Interviewer: The target is a DUF1488 domain-containing protein from Caballeronia: MDTLSVTEIVLATDGAAVEFPIFVGGREVRCLLTRDALEQFFWLPPDASEARVRKAFADGRNRIFALAVRRAMRAKTDSLKLTASDFER

The starting antibody Fv, numbered sequentially along each heavy (HC) and light (LC) chain, is: VH: EVKLQESGPGLVAPSQSLSITCTVSGFSLTIFGVNWVRQPPGKGLEWLGMINRDGDTYYNSALKSRLSISKDNSKSQVFLKMNSLQTDDTARYYCARVLIAQLGLGMAYWGQGTSVTVSS VL: DIELTQSPASLAVSLGQRATISCRASKSLEFFGLELLFWYQQKPGQPPKLLIYLAEYRDSGVPDRFWGSGSGTDFTLNIHPVEEEDAATYYCQHSREFPWTFGAGTKLEIK

Modelled complex:
Amino acid sequence: MDTLSVTEIVLATDGAAVEFPIFVGGREVRCLLTRDALEQFFWLPPDASEARVRKAFADGRNRIFALAVRRAMRAKTDSLKLTASDFER
Amino acid sequence: EVKLQESGPGLVAPSQSLSITCTVSGFSLTIFGVNWVRQPPGKGLEWLGMINRDGDTYYNSALKSRLSISKDNSKSQVFLKMNSLQTDDTARYYCARVLIAQLGLGMAYWGQGTSVTVSS
Amino acid sequence: DIELTQSPASLAVSLGQRATISCRASKSLEFFGLELLFWYQQKPGQPPKLLIYLAEYRDSGVPDRFWGSGSGTDFTLNIHPVEEEDAATYYCQHSREFPWTFGAGTKLEIK
Repeated sequence: MDTLSVTEIVLATDGAAVEFPIFVGGREVRCLLTRDALEQFFWLPPDASEARVRKAFADGRNRIFALAVRRAMRAKTDSLKLTASDFER
Repeated sequence: EVKLQESGPGLVAPSQSLSITCTVSGFSLTIFGVNWVRQPPGKGLEWLGMINRDGDTYYNSALKSRLSISKDNSKSQVFLKMNSLQTDDTARYYCARVLIAQLGLGMAYWGQGTSVTVSS
Repeated sequence: DIELTQSPASLAVSLGQRATISCRASKSLEFFGLELLFWYQQKPGQPPKLLIYLAEYRDSGVPDRFWGSGSGTDFTLNIHPVEEEDAATYYCQHSREFPWTFGAGTKLEIK
């Protein structure tokens, strides 16, 4: 799969999540991906630096974006929280 | 309002190069990629290539050696160049914005297309 | 390259009846739970118009009578009930891997 672009992500100040937008059709959906999900499914070490968090997100971006798109289609909301349980399926 | 408009030469002689400009408005090229698609008269659609939001390019396998796609984000323009034109390159050329920005999927908004005839 | 085979190449359907158009891919179009298959409608003298994205979702403003389904390699576009304005050529297109390709198209005529 061609990886299209690195969305500028925003790290939550408490370090618990990564925020990023997706655009589907004419709609922006604001997504929050928990650090827990990155640790469990994207090889983020505990207590990792911001640079390592960005790398884990970038390495997993196709899967993260595909999940976000799938959730956005089902929920039809403008915000989503993606947790570790979303990746178990 | 999302709009795309193609501007090209109309008539091109064989063996010459084609340059088409897609001017966009209502969205940013830093967020959405753009596809190029052509359609010969009375025939189907042929994907030519795309440029993503980061400027990476991807091309139709059969045409890759003759194609170049580039863009200027600040001018909201995407450029298609095709070398060594032959008569079977006669077609209507379209640009189209992706639907799903982060995965670069789909072709949601299309220009009206510009007709290119390759003839001596 | 992934090939998309559309069938039939053309069909004629009476008003109010059902049109079914098939698109078969040479390789699975599944990507992390998404089906990367799109349907377009094109009327003469007009650019293509997106109808269905991700195999099953209608684009904004597309009537409920257009219905996409399928997964993996086998996909269908259904139109029911068919109306006069539906006379057009319909294309499937995949975005599973580069290069992207279109099917050859299916021309729908109204009897």

All structures and outcomes here are computed predictions, not laboratory measurements.

The first round is HC I100V/LC Y57F. What happens?

Designer: HC Ile100 in CDR-H3 rests on target Val69, and LC Tyr57 in CDR-L2 on target Met73. Predicted binding is essentially unchanged, so the start remains the working design. Valine adds target Val24, phenylalanine adds target Arg74, and LC Glu56 pairs with that arginine, all without evident benefit.

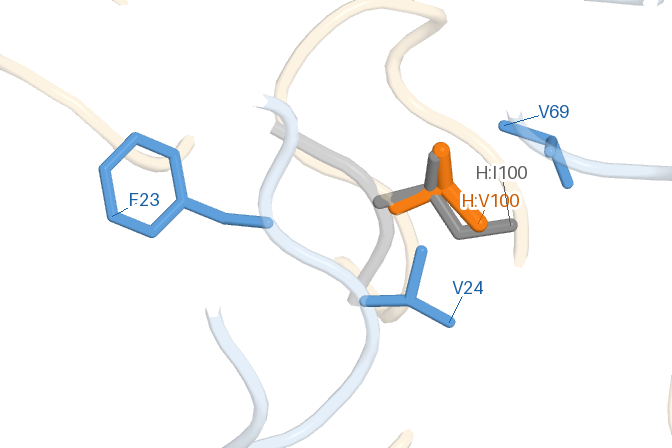
HC I100V near target Phe23, Val24 and Val69, with the old side chain gray, the new orange and the target blue. Here and below, any dashes link polar atoms that lie close in one sampled model; a bond that most other predictions lack is treated as absent in the text.

Interviewer: And LC Y57F alone?

Designer: This removes the hydroxyl from the ring on target Met73. It is computed to be neutral and is not kept. The ring still meets Met73, suggesting that this contact needs no hydroxyl.

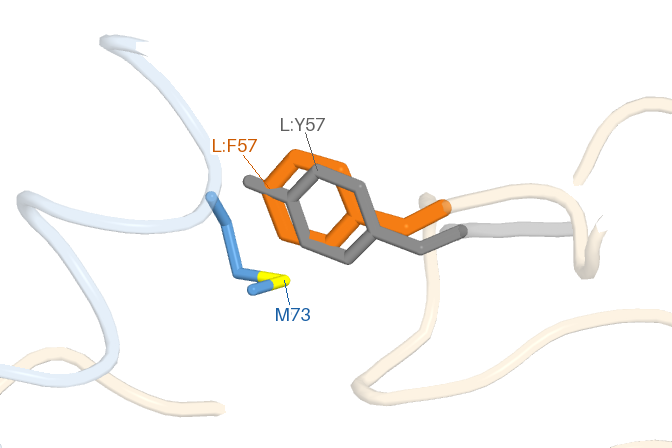
LC Y57F beside target Met73.

Interviewer: What about LC Y53R/Y57F?

Designer: LC Tyr53, in the framework, also lies against target Met73. The variant is a better predicted binder and becomes the working design. Both new residues touch Met73, LC Phe57 reaches target Arg74, and HC Leu99 and Ile100 meet target Val24. Since Y57F alone is neutral, the arginine probably makes the difference, though its contacts do not show why.

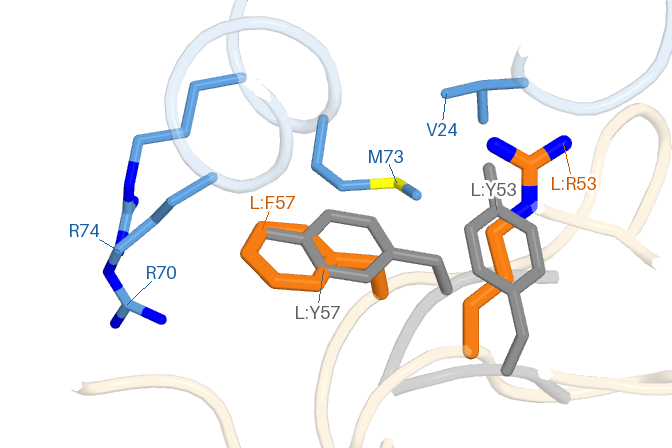
LC Y53R/Y57F with target Val24, Arg70, Met73 and Arg74.

Interviewer: How does LC L36F fare?

Designer: LC Leu36 in CDR-L1 only grazes target Met1. Predicted binding is greatly reduced, and no reliable complex emerges. The larger ring may disturb the antibody's own packing.

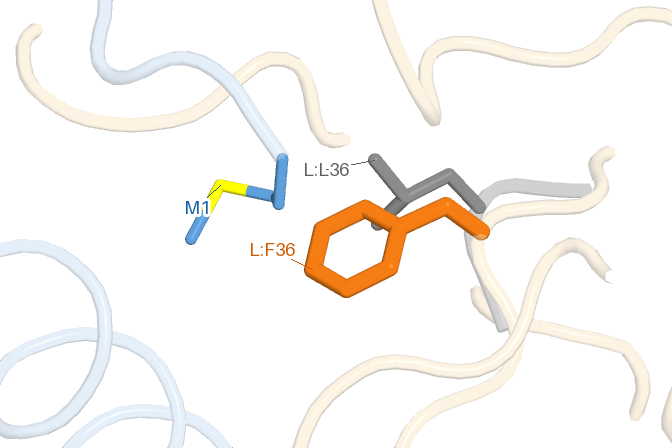
LC L36F near target Met1.

Interviewer: And LC L54D/F57R?

Designer: Both CDR-L2 residues cover target Met73, and LC Phe57 also touches target Arg74. The pair is computed to be strongly unfavorable, leaving the binding arrangement uncertain. Two charges may be poor replacements for nonpolar cover around methionine, but neither can be blamed individually.

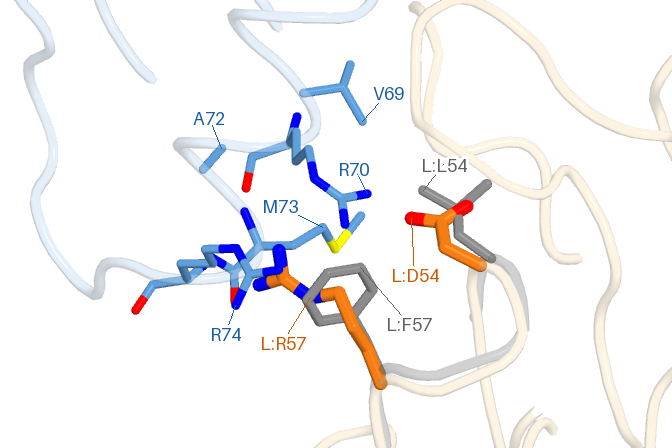
LC L54D/F57R overlaid on the earlier pose, near target Arg70, Met73 and Arg74.

Interviewer: What does LC L54I do?

Designer: It moves the branch point of the side chain touching target Met73. Predicted binding stays about level, and leucine is retained. Isoleucine preserves the contact, so either nonpolar shape seems adequate.

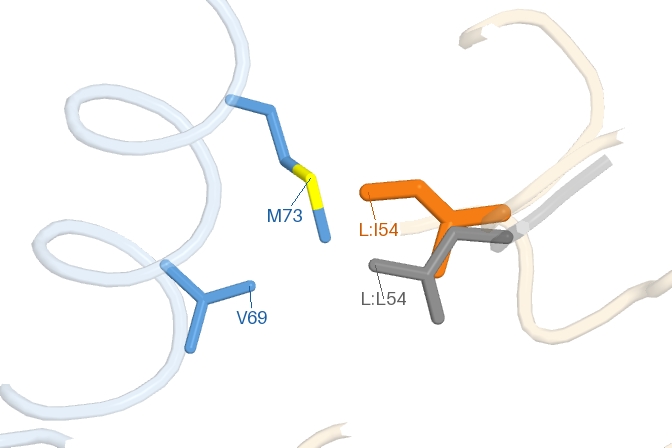
LC L54I with target Val69 and Met73.

Interviewer: What about HC I100V alone?

Designer: HC Ile100 now touches target Val24, Val69 and Met73. Predicted binding is improved, and valine joins the working design. It keeps Val24 and Val69 while releasing Met73. The substitution brings no gain in the first round, so the shorter side chain may fit better only with LC Arg53 present.

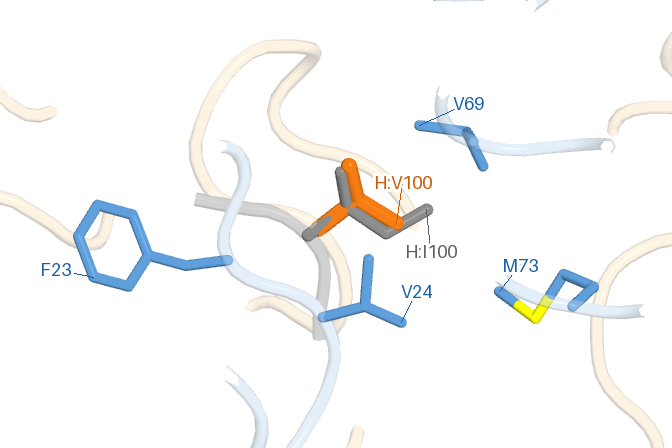
HC I100V among target Phe23, Val24, Val69 and Met73.

Interviewer: And HC I31L/D54G?

Designer: HC Ile31 in CDR-H1 leans on target Phe23, while HC Asp54 in CDR-H2 skims target Leu4, Ser5 and Val6. The pair is computed to be neutral and is set aside. Leucine has no consistent partner, glycine just brushes Leu4, and HC Asn52 picks up target Asp2. The original contacts appear dispensable.

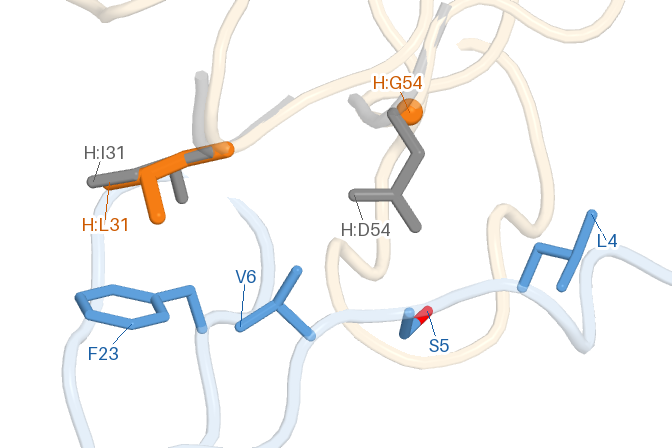
HC I31L/D54G with target Leu4, Ser5, Val6 and Phe23.

Interviewer: What happens with HC Q102Y?

Designer: HC Gln102 in CDR-H3 hydrogen-bonds to the backbone of target Pro21 and Phe23 and nestles against Ile22 and Phe65. The variant is a far poorer predicted binder. Tyrosine touches Pro21, Ile22 and Phe65 but loses the hydrogen bonds. Packing apparently cannot replace an amide that can both donate to and accept from the backbone.

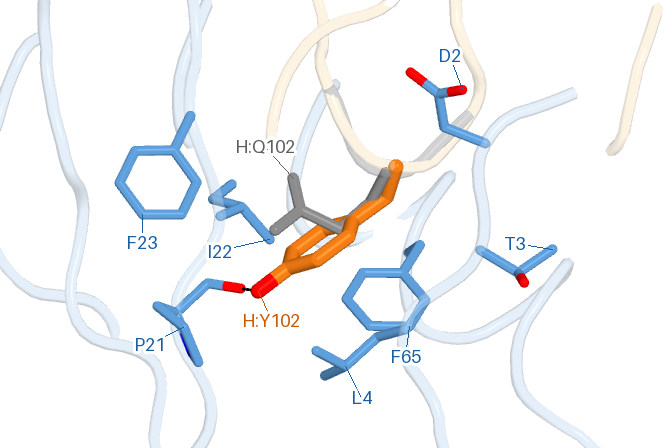
HC Q102Y with target Pro21, Ile22, Phe23 and Phe65.

Interviewer: And HC I31D/V100A?

Designer: HC Ile31 contacts target Phe23, and HC Val100 spans target Val24 and Val69. Predicted binding is sharply reduced. Aspartate finds no lasting contact, alanine reaches only Val24, and HC Arg97 loses its hydrogen bond to target Gly25. Lost nonpolar packing is a plausible cause, though either substitution could be responsible.

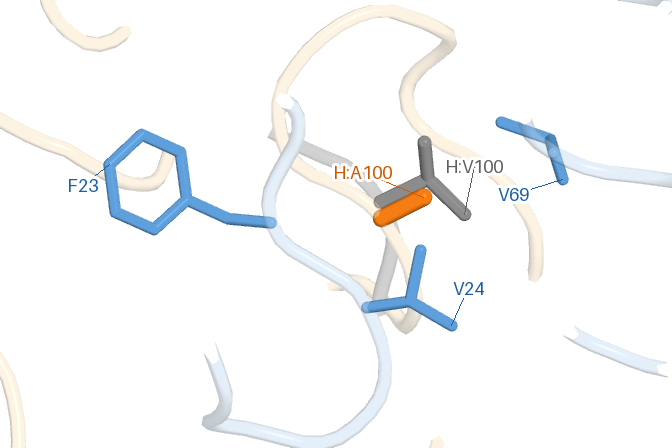
HC V100A near target Phe23, Val24 and Val69.

Interviewer: How about HC A101N?

Designer: HC Ala101 sits against target Phe23, their backbones hydrogen-bonded. The substitution is computed to be highly unfavorable. The antibody shifts, leaving asparagine marginally touching target Asp2, while HC Ile31 and Phe32 leave Phe23 and HC Arg97 releases target Gly25. Such close backbone pairing probably leaves little room for a larger side chain.

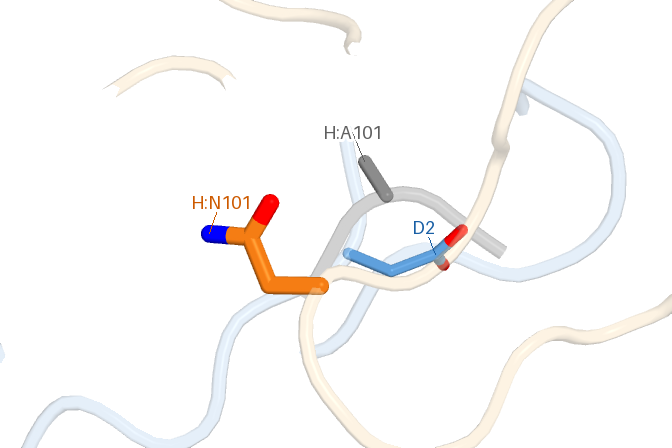
HC A101N near target Asp2, with the old binder overlaid on the new pose.

Interviewer: What does HC L103Y/LC L54W give?

Designer: HC Leu103 in CDR-H3 meets target Phe65, and LC Leu54 meets target Met73. This is a much poorer predicted binder, with no dependable placement on the target. One or both rings may be too bulky.

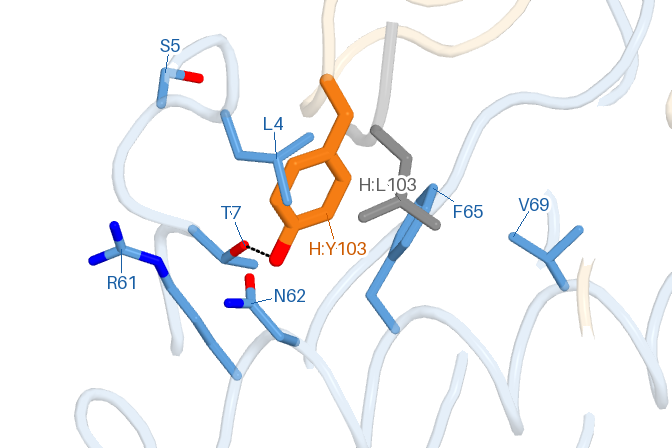
HC L103Y near target Leu4, Asn62, Phe65 and Val69.

Interviewer: And LC F32Y?

Designer: LC Phe32 in CDR-L1 lies along target Asn62 and Arg63. Predicted binding is about the same, so phenylalanine stays. Tyrosine keeps both contacts, and its backbone hydrogen-bonds to target Arg70. The shared ring seems to be what matters.

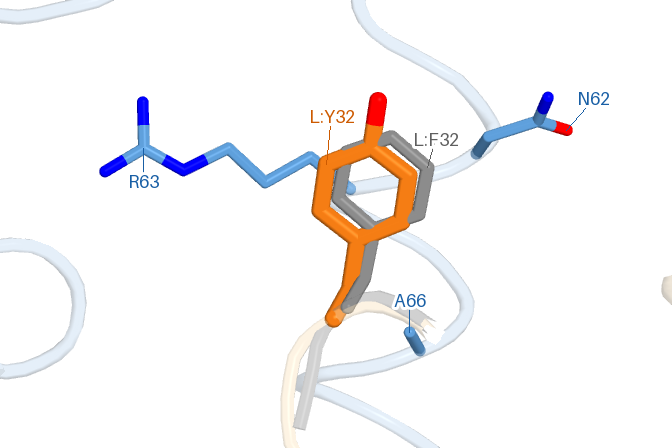
LC F32Y with target Asn62, Arg63 and Ala66.

Interviewer: What about its neighbor, LC G33V?

Designer: LC Gly33 makes only glancing contact with target Arg70. The substitution is computed to be favorable and enters the working design. Valine settles against target Ala66, Leu67 and Arg70, with its backbone hydrogen-bonded to the arginine. LC Phe32 gains Ala66, LC Phe57 reaches Arg70, and LC Glu56 forms a salt bridge with it. Valine likely fills vacant space against the helix.

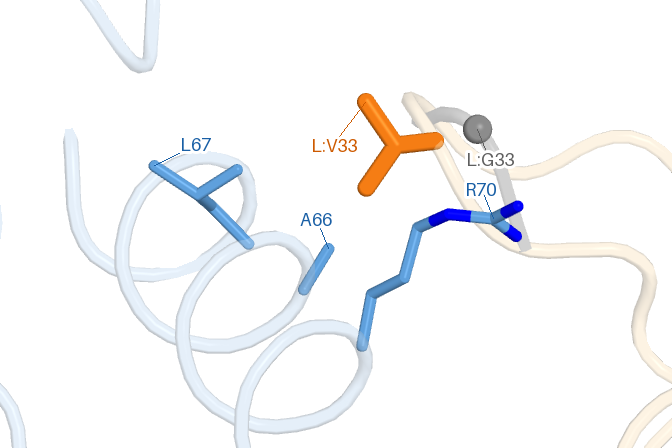
LC G33V with target Ala66, Leu67 and Arg70.

Interviewer: How does HC L103V fare?

Designer: It shortens the leucine resting on target Phe65. Predicted binding is reduced. Valine still touches Phe65 and adds target Met1 and Leu4, so the contacts do not explain the loss.

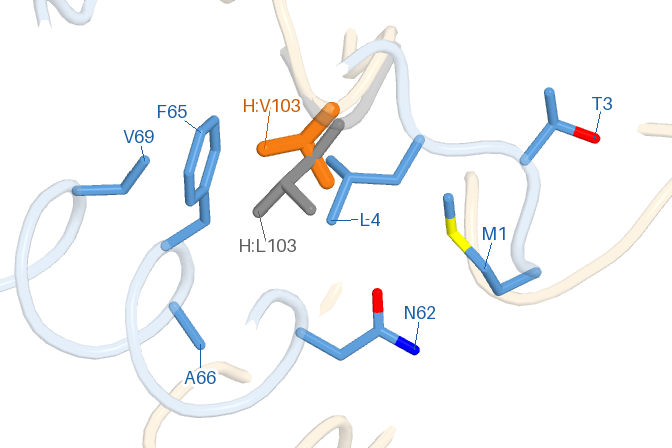
HC L103V near target Met1, Leu4 and Phe65.

Interviewer: And LC F32T?

Designer: LC Phe32 now covers target Asn62, Arg63 and Ala66. The variant is a poorer predicted binder. Threonine retains only Arg63, and LC Phe57 loses target Arg70. With tyrosine tolerated, this position seems to need a broad ring.

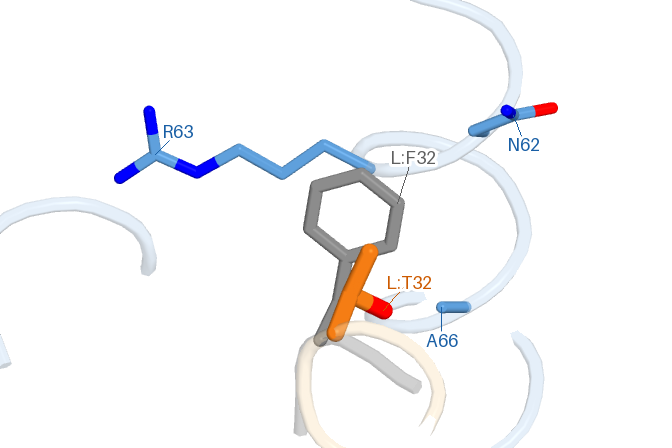
LC F32T with target Asn62, Arg63 and Ala66.

Interviewer: What happens with HC Y109A/LC F57W?

Designer: HC Tyr109 in CDR-H3 touches target Gly25, and LC Phe57 touches target Arg70, Met73 and Arg74. Predicted binding is effectively unchanged, and neither is adopted. Alanine falls out of contact and tryptophan keeps Met73 and Arg74. New contacts may compensate: HC Phe32 reaches Gly25, and HC Tyr58 reaches target Asp2 and Thr3.

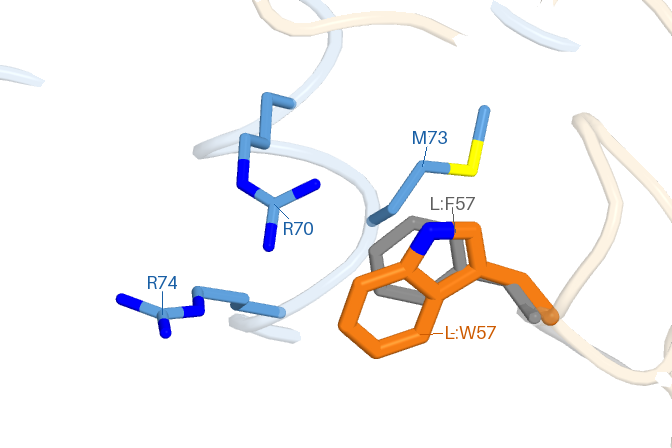
LC F57W with target Arg70, Met73 and Arg74.

Interviewer: And LC F57Y?

Designer: This returns the hydroxyl to the ring on target Arg70, Met73 and Arg74. It is computed to be neutral, so phenylalanine remains. Tyrosine touches Met73 and Arg74 and hydrogen-bonds to the latter, while LC Glu56 loses its salt bridge to Arg70, perhaps an even trade.

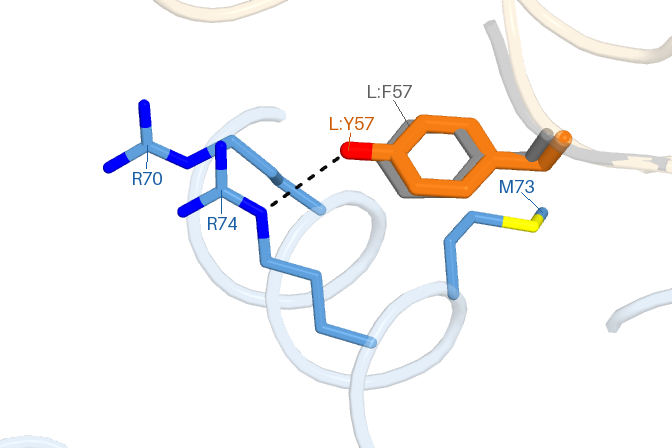
LC F57Y with target Arg70, Met73 and Arg74.

Interviewer: Which design is best overall?

Designer: The one carrying HC I100V and LC Y53R/Y57F/G33V is a far better predicted binder than the start, with a confidently modelled interface: VH: EVKLQESGPGLVAPSQSLSITCTVSGFSLTIFGVNWVRQPPGKGLEWLGMINRDGDTYYNSALKSRLSISKDNSKSQVFLKMNSLQTDDTARYYCARVLVAQLGLGMAYWGQGTSVTVSS VL: DIELTQSPASLAVSLGQRATISCRASKSLEFFVLELLFWYQQKPGQPPKLLIRLAEFRDSGVPDRFWGSGSGTDFTLNIHPVEEEDAATYYCQHSREFPWTFGAGTKLEIK

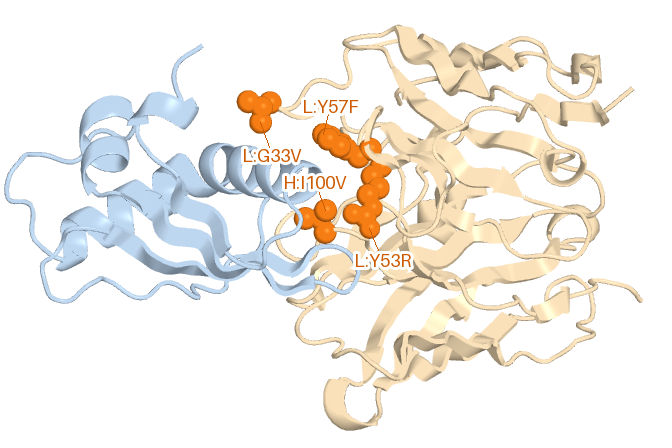
The final complex, with the target pale blue, the binder pale orange and the substituted side chains as orange spheres.

Interviewer: What does this target want from a binder?

Designer: The predictions favor CDR-H3 hydrogen-bonding to the target backbone from Pro21 to Gly25, through the side chains of HC Arg97 and Gln102 and the backbones of HC Leu99 and Ala101. They favor keeping HC 101 small and the amide at HC 102, with valine at HC 100 spanning target Val24 and Val69, and leucine at HC 103 on target Phe65.

Along the target helix, they favor an aromatic ring at LC 32 and valine at LC 33. Around target Met73, they favor arginine at LC 53 and accept leucine or isoleucine at LC 54 and any of the aromatic rings tried at LC 57.

They argue against phenylalanine at LC 36, asparagine at HC 101, tyrosine at HC 102, and shrinking LC 32 or HC 103. With less certainty about the individual culprit, they also disfavor charging LC 54 and 57 together, large rings at both HC 103 and LC 54, and aspartate at HC 31 combined with alanine at HC 100.